# Changing a minibinder against an HU family DNA-binding protein

The target was an HU family DNA-binding protein from a Planctomycetota bacterium.

Target sequence: MTTSGDNGTFSTDGQPIGSARPTAGQRRRETIAKRTIAERIAERHGLGQVQTLQVIQAFLDEVVDELAKGNRLEFRDFGVFETVTRKARTALNPKTLEKVPVKSRTVVKFKVGRLLKDKVENLSQQDDAGTDVAKP

Starting binder: SKELTKEFEEVLDEAIEAENDPEQFFITLMEQYNLLVKEKDPELKKYAKQFYNFIDEVMKNGVSRKVYNEGISVGRKAFKRLKELQ

Predicted structure:
């Protein structure tokens, strides 16, 4: 029925987005907010929720500040954040032979660490057990 | 080569990031074609032809959701093939 529009402004049949009942179980992905993570950490470690959220936000602010300086952040077993500058260059349109300038861009790249990669790969094992995979 | 594979990955990343930037996505189609057109591998030649057709389609009709999705799919296949050949 709904192919998109999970923004909360849509209601074709009056039901909440993402079935309220455990029916087909088709939607397994949730968007987890920073506040939700802070609440879980605070509970787990016996900390105040407000202070926990403040520390989490401060950590993210430090990540932004260091990347904005062009620095590399290495978090063992989690991954590496770094910037990559893609140089200005020229593309050629093969139809018109027109040369098209391409601007320089600096982007953030995240390299997944081994532990994170291994844990996420468990999702593929679950999918392979129940999915036909067509080969091209 | 390892250099070609790395360059192609960078362009593919830009293509993925350009989901809501039709002009940028169009440029990435050109770049993917430019990188593959000189390759002798039959599979890469097929992908280069597909990028040429995407370029032609975009010039006629703009970037649709279908062209974006198909372009990304072909880009991923080309990248996989480049890794196999290096």
């Amino acid at each position: 029925m709904t192919t998109s529009g999970d923004n909360g402004t849509f209601s074709t049949d009056g039901q909440p987005i993402g079935s309220a009942r455990p029916t087909a179980g088709q939607r397994r992905r949730e968007t987890i907010a920073k506040r939700t993570i802070a609440e879980r950490i605070a509970e787990r470690h016996g900390l105040g929720q407000v202070q926990t959220l403040q520390v989490i936000q401060a950590f993210l602010d430090e990540v932004v500040d260091e990347l904005a300086k062009g620095n590399r952040l290495e978090f063992r077993d989690f991954g590496v954040f770094e910037t990559v500058t893609r140089k200005a260059r020229t593309a050629l349109n093969p139809k018109t032979l027109e040369k098209v300038p391409v601007k320089s861009r600096t982007v953030v790249k995240f390299k997944v660490g081994r532990l994170l990669k291994d844990k996420v790969e468990n999702l593929s094992q679950q999918d392979d057990a129940g999915t036909d995979v067509a080969k091209p | 080569s390892k250099e070609l594979t790395k360059e192609f990955e960078e362009v593919l990343d830009e293509a993925i990031e350009a989901e809501n930037d039709p002009e940028q996505f169009f440029i990435t189609l050109m770049e993917q074609y430019n990188l593959l057109v000189k390759e002798k591998d039959p599979e890469l030649k097929k992908y280069a032809k597909q990028f040429y057709n995407f370029i032609d389609e975009v010039m006629k009709n703009g970037v649709s959701r279908k062209v974006y999705n198909e372009g990304i799919s072909v880009g991923r296949k080309a990248f996989k093939r480049l890794k196999e050949l290096q």

All structures and outcomes were computed rather than measured, each effect coming from a comparison of predicted interfaces.

1. The first round changed binder methionine 30, which lay in helix 2 against the target's Leu92, Asn93 and Val100, to arginine. Compared with the starting design, predicted binding was far worse, and the change was dropped. No reliable placement of the binder emerged, probably because a charged group suited this largely nonpolar patch poorly.

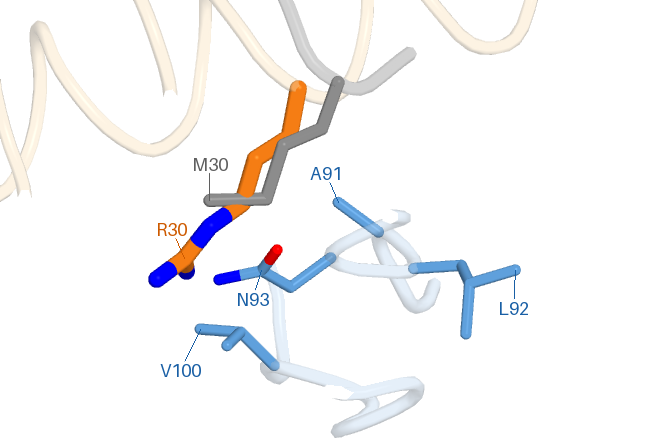
Methionine 30 (gray) to arginine (orange), with the target's Ala91, Leu92, Asn93 and Val100 in blue. These views use one predicted model apiece and draw its polar contacts as dashes; the text goes by what most predictions agree on, which may be fewer bonds.

2. This round changed aspartate 13 to glutamine and asparagine 34 to isoleucine. Asp13 had formed a salt bridge with target Lys109, while Asn34 had touched target Leu92 and hydrogen-bonded to its backbone. Versus the starting design, the pair was predicted to bind worse and was discarded. Gln13 had no lasting contact, and Ile34, whose side chain cannot hydrogen-bond, only grazed Leu92. Either loss could have been responsible.

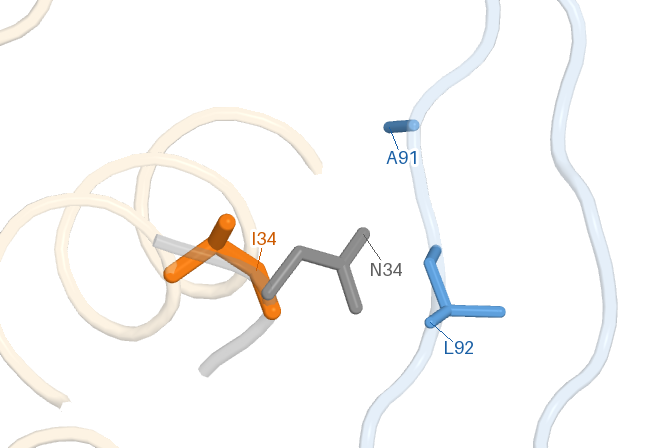
Asparagine 34 to isoleucine, with the target's Ala91 and Leu92.

3. Next came methionine 30 to threonine and aspartate 56 to tryptophan. Met30 had covered the patch around target Leu92, and Asp56, in helix 3, had paired with target Lys95. Together the changes greatly weakened modelled binding and were not kept. The binder's position was again uncertain. Threonine may have been too short, and tryptophan could not replace a salt bridge.

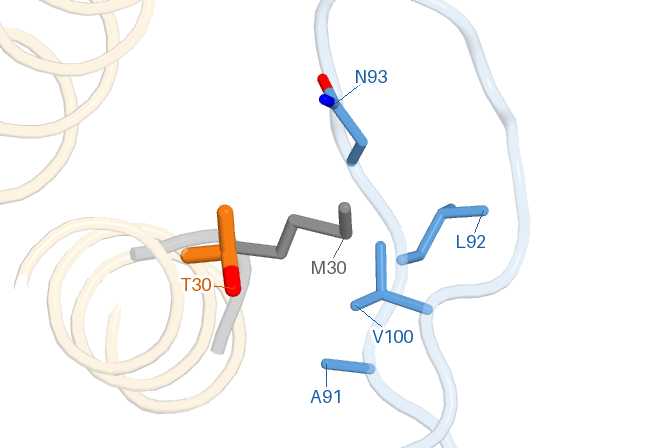
Methionine 30 to threonine, with the target's Ala91, Leu92, Asn93 and Val100.

4. Glutamate 10 to lysine was paired with phenylalanine 26 to valine. The old residues had only brushed target Arg86 and Asn93, respectively. Following these changes, the target was expected to be bound less well, so the starting design stayed. Lys10 rested against Arg86, Val26 lost touch, and binder Gln24 settled against target Arg105. Like charges near Arg86 or the missing aromatic ring might explain the decline.

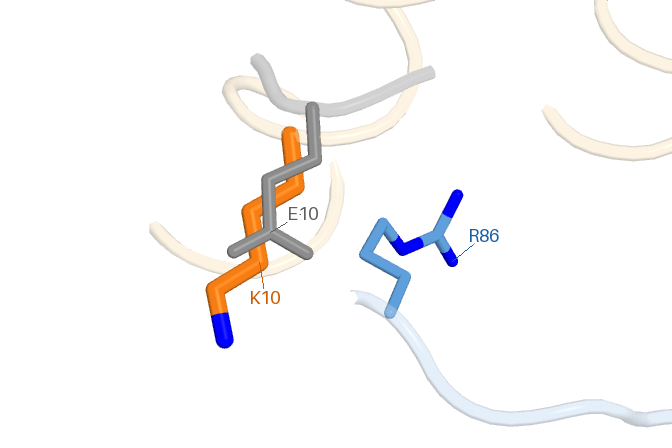
Glutamate 10 to lysine, with the target's Arg86.

5. Glutamine 24, in light contact with target Arg105, was changed to phenylalanine. Predicted binding came out about level with the starting design, which was retained. The ring lay against Arg105, but this added contact apparently offered little.

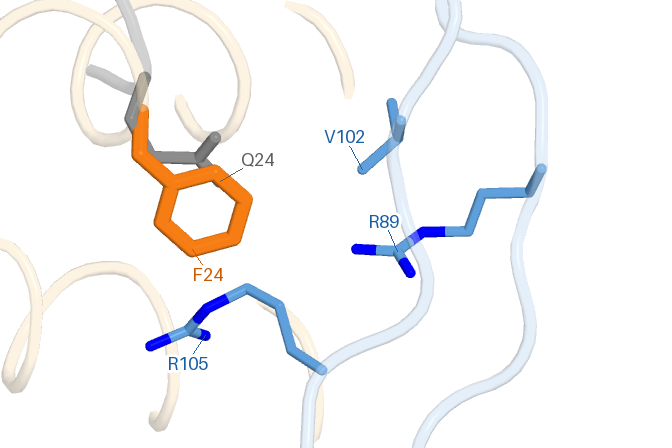
Glutamine 24 to phenylalanine, with the target's Arg89, Val102 and Arg105.

6. In helix 4, serine 73 and arginine 76 were both changed to lysine. Neither had consistently touched the target. Versus the best design so far, the variant was predicted to bind about equally well and was set aside. The lysines also made no lasting contact, likely because they sat away from the interface.

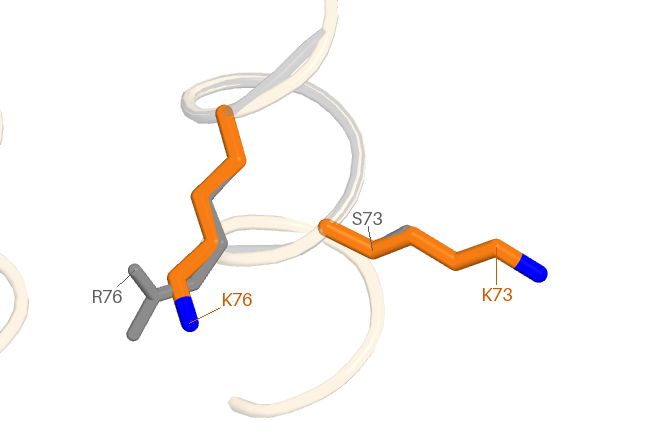
Serine 73 to lysine and arginine 76 to lysine, with the old binder overlaid on the new pose and no target residue near enough to draw.

7. This round changed phenylalanine 26 to tyrosine and asparagine 69 to lysine. Phe26 had grazed target Asn93, and Asn69 had no regular partner. The pair left modelled binding much as it was and was not adopted. Tyr26 hydrogen-bonded to Asn93, binder Met59 reached target Thr96, and Lys69 stayed uninvolved. The new hydrogen bond may only have repaid the cost of displacing water.

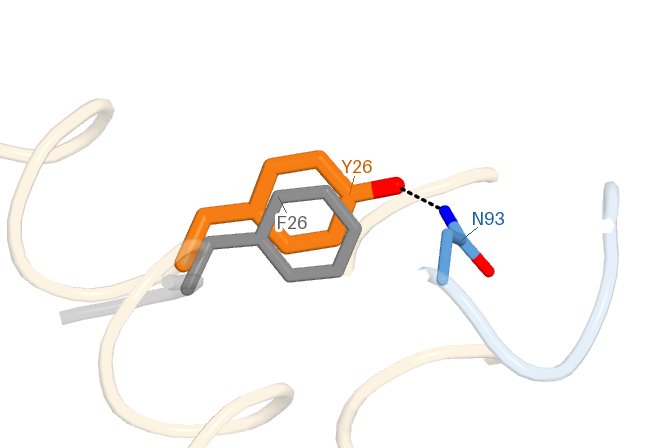
Phenylalanine 26 to tyrosine, with the target's Asn93.

8. Glutamate 14 to proline came with asparagine 34 to histidine. Glu14 had formed salt bridges with target Arg86 and Arg89, and Asn34 had held the backbone of target Leu92. Afterward, binding was expected to be weaker, and both changes were dropped. His34 preserved the Leu92 contacts, while Pro14 touched Arg86 without either bridge. Proline may have strained helix 1, though its effect was not isolated.

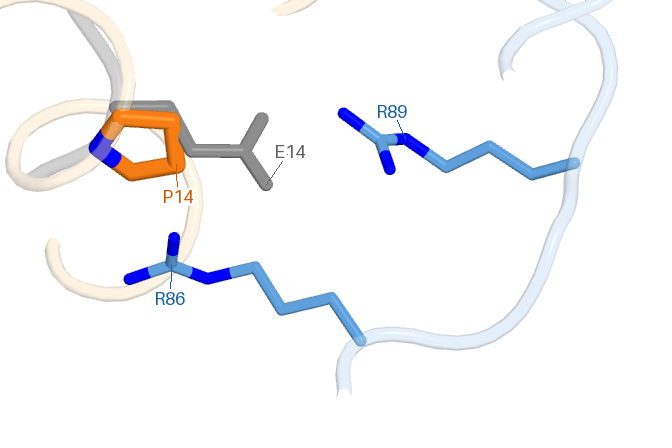
Glutamate 14 to proline, with the target's Arg86 and Arg89.

9. Next were glutamate 14 to asparagine and glutamate 17 to alanine. Glu14 had bridged target Arg86 and Arg89, while Glu17 had scarcely reached target Val107. Against the starting design, predicted binding was better, making this the best design so far. The binder shifted, placing Asn14 against target Arg86, Arg105 and Val107, and Ala17 against Val107. Binder Glu7 and Glu9 gained salt bridges to target Arg89 and Lys109, respectively, while binder Ile27 left target Val100. Removing charge near the nonpolar Val107 plausibly allowed a better fit, but neither change could be credited alone.

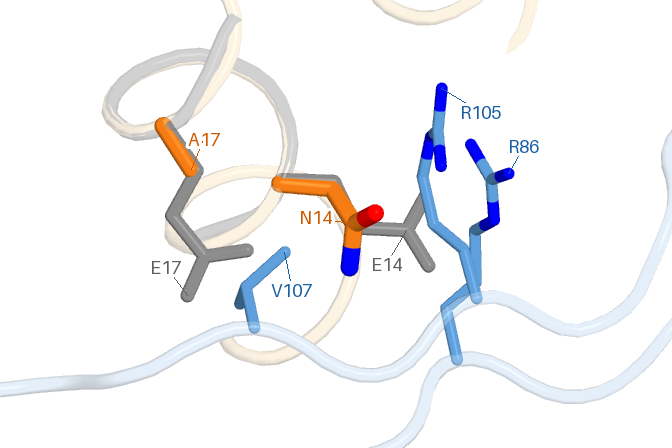
Glutamate 14 to asparagine and glutamate 17 to alanine, with the old binder overlaid on the new pose beside the target's Arg86, Arg105 and Val107.

10. On this new background, alanine 17 was changed to isoleucine and phenylalanine 26 to glutamate. Ala17 had rested on target Val107, and Phe26 had skimmed target Asn93. Versus the best design so far, the pair was predicted to bind far worse and was rejected. Ile17 still met Val107, but binder Asn14 no longer did, and Glu26 found no stable partner. Among other rearrangements, binder Asp21 lost its bridge to target Arg105. Crowding at 17 or replacing a ring with a charge at 26 could have caused the drop.

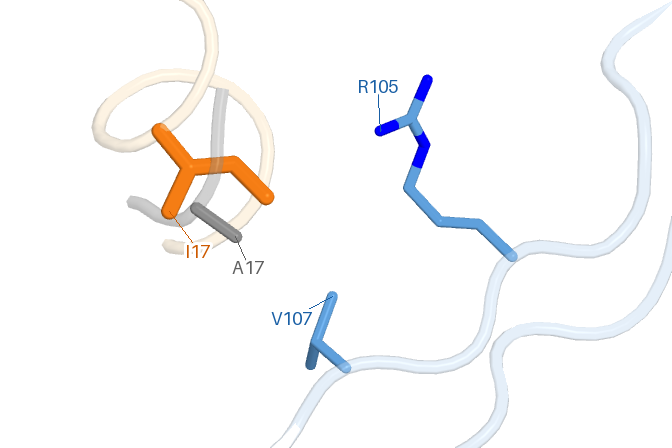
Alanine 17 to isoleucine, with the target's Arg105 and Val107.

11. Aspartate 13 to glutamate was combined with alanine 18 to glycine. Asp13 had touched target Val84 and bridged target Lys109, whereas Ala18 had no persistent contact. The combination weakened modelled binding and was left behind. Glu13 kept the bridge but lost the close packing, the binder moved, and its Glu9 no longer paired with Lys109. The longer acid may have fitted poorly, or glycine may have loosened helix 1.

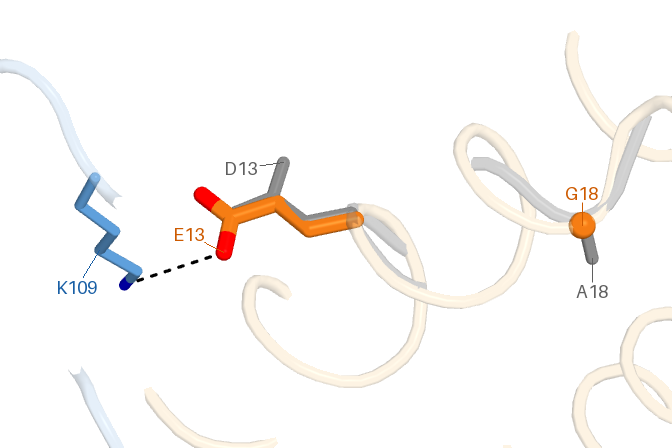
Aspartate 13 to glutamate and alanine 18 to glycine, with the old binder overlaid on the new pose beside the target's Lys109.

12. Glutamate 31, which bridged from helix 2 to target Arg86 and Arg89, was changed to aspartate. Following this, the target was expected to be bound far less well, so glutamate stayed. Asp31 reached only Arg89, the binder shifted, and its Glu7 and Glu9 lost their bridges to target Arg89 and Lys109. With the charge unchanged, the shorter reach was the likely cause.

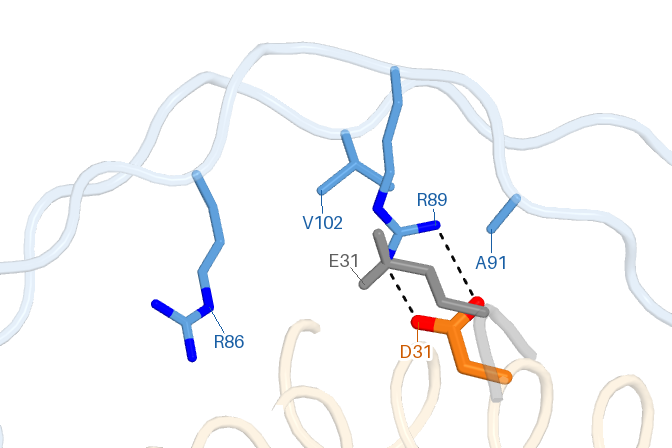
Glutamate 31 to aspartate, with the target's Arg86, Arg89, Ala91 and Val102.

13. Arginine 65, a helix 4 residue without sustained target contact, was changed to glutamine. The prediction was about level with the best design so far, and the change was not kept. Gln65 was equally unengaged, suggesting that this position contributed little.

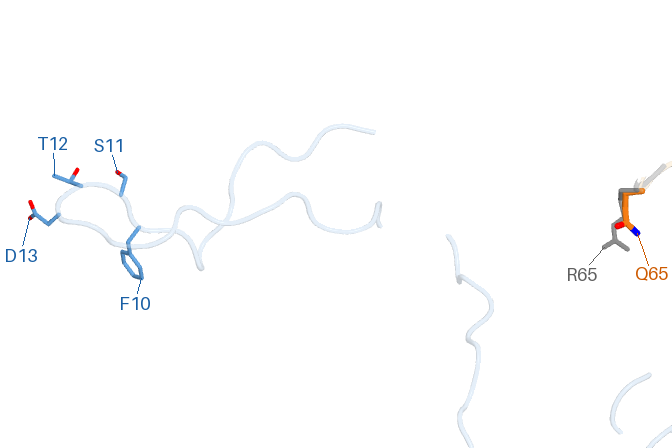
Arginine 65 to glutamine, with the target's Phe10, Ser11, Thr12 and Asp13.

14. Asparagine 14, lying against target Arg86, Arg105 and Val107, was changed to leucine. Versus the best design so far, the variant was predicted to bind better and was carried forward. Leu14 touched the same residues, so the contacts alone did not explain the gain. Leucine probably suited the valine and the arginines' hydrocarbon stems better, and it also favors helices more than asparagine does.

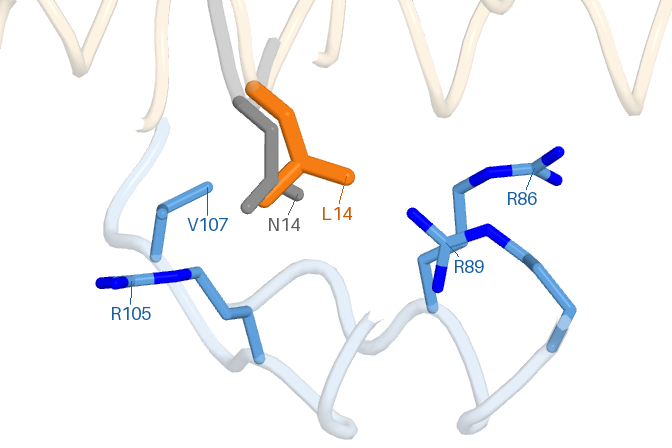
Asparagine 14 to leucine, with the target's Arg86, Arg89, Arg105 and Val107.

15. Asparagine 34, still hydrogen-bonded to the backbone of target Leu92, was changed to phenylalanine. This worsened modelled binding and was discarded. The ring lay against target Leu92 and Pro94, and binder Gln24 and Met30 gained contacts with target Arg86 and Pro94, respectively. These additions apparently did not make up for the lost backbone hydrogen bond.

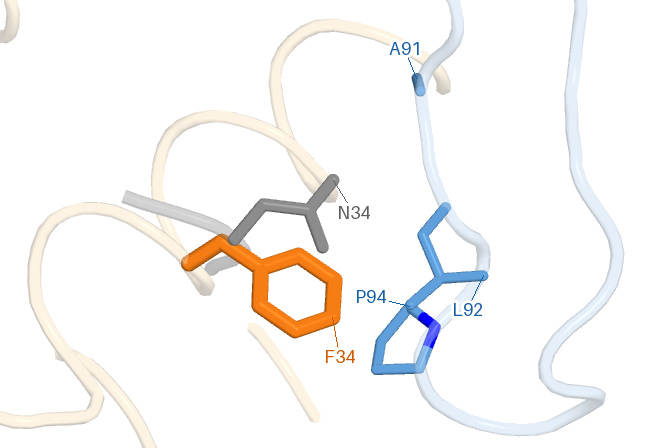
Asparagine 34 to phenylalanine, with the target's Ala91, Leu92 and Pro94.

16. Aspartate 21, a binder loop residue paired with target Arg105, was changed to asparagine. Afterward, the target was expected to be bound about as well, and aspartate was retained. Asn21 made no lasting contact, suggesting that the salt bridge had been worth little, perhaps because it was exposed to water.

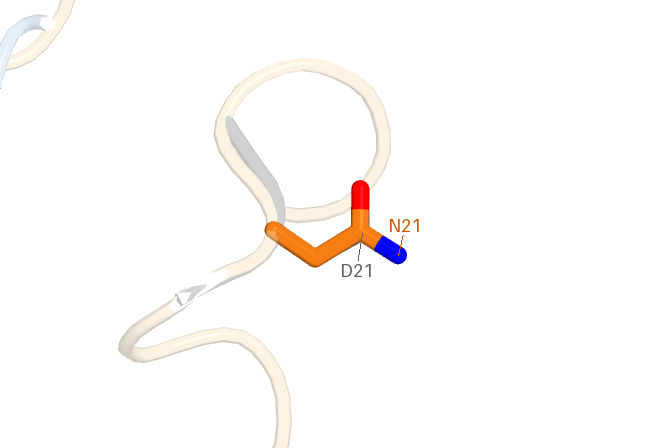
Aspartate 21 to asparagine, with the old binder overlaid on the new pose and no target residue near enough to draw.

The best design overall came from round 14. It differed from the start by glutamate 14 to leucine and glutamate 17 to alanine, and was predicted to bind far better, with a confidently modelled interface.

Final binder: SKELTKEFEEVLDLAIAAENDPEQFFITLMEQYNLLVKEKDPELKKYAKQFYNFIDEVMKNGVSRKVYNEGISVGRKAFKRLKELQ

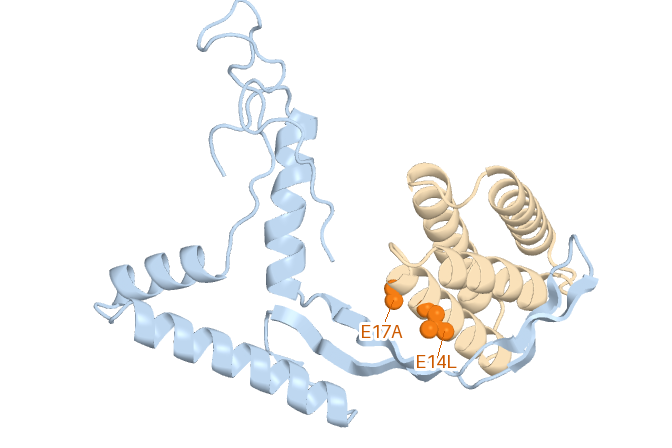
The final complex, with the target pale blue, the binder pale orange, and the changed side chains Leu14 and Ala17 as orange spheres.

On binder helix 1, the predictions favored nonpolar residues facing target Val107: leucine at 14 and, less certainly, a small side chain at 17. Acids at binder positions 7, 9, 10 and 13 met target Arg86 and Lys109. On helix 2, they favored methionine at 30 against target Asn93 and Val100, glutamate at 31 to reach both target Arg86 and Arg89, and asparagine at 34 to bond with the backbone of target Leu92. Binder Tyr33, Tyr52, Ile55, Asp56 and Met59 surrounded target Pro94 and Lys95, though none was tested alone.

The predictions argued against arginine at 30, a shorter acid at 31, and trading the hydrogen bond at 34 for bulk. Paired changes also cast doubt on proline or glycine in helix 1 and on removing the aromatic ring at 26.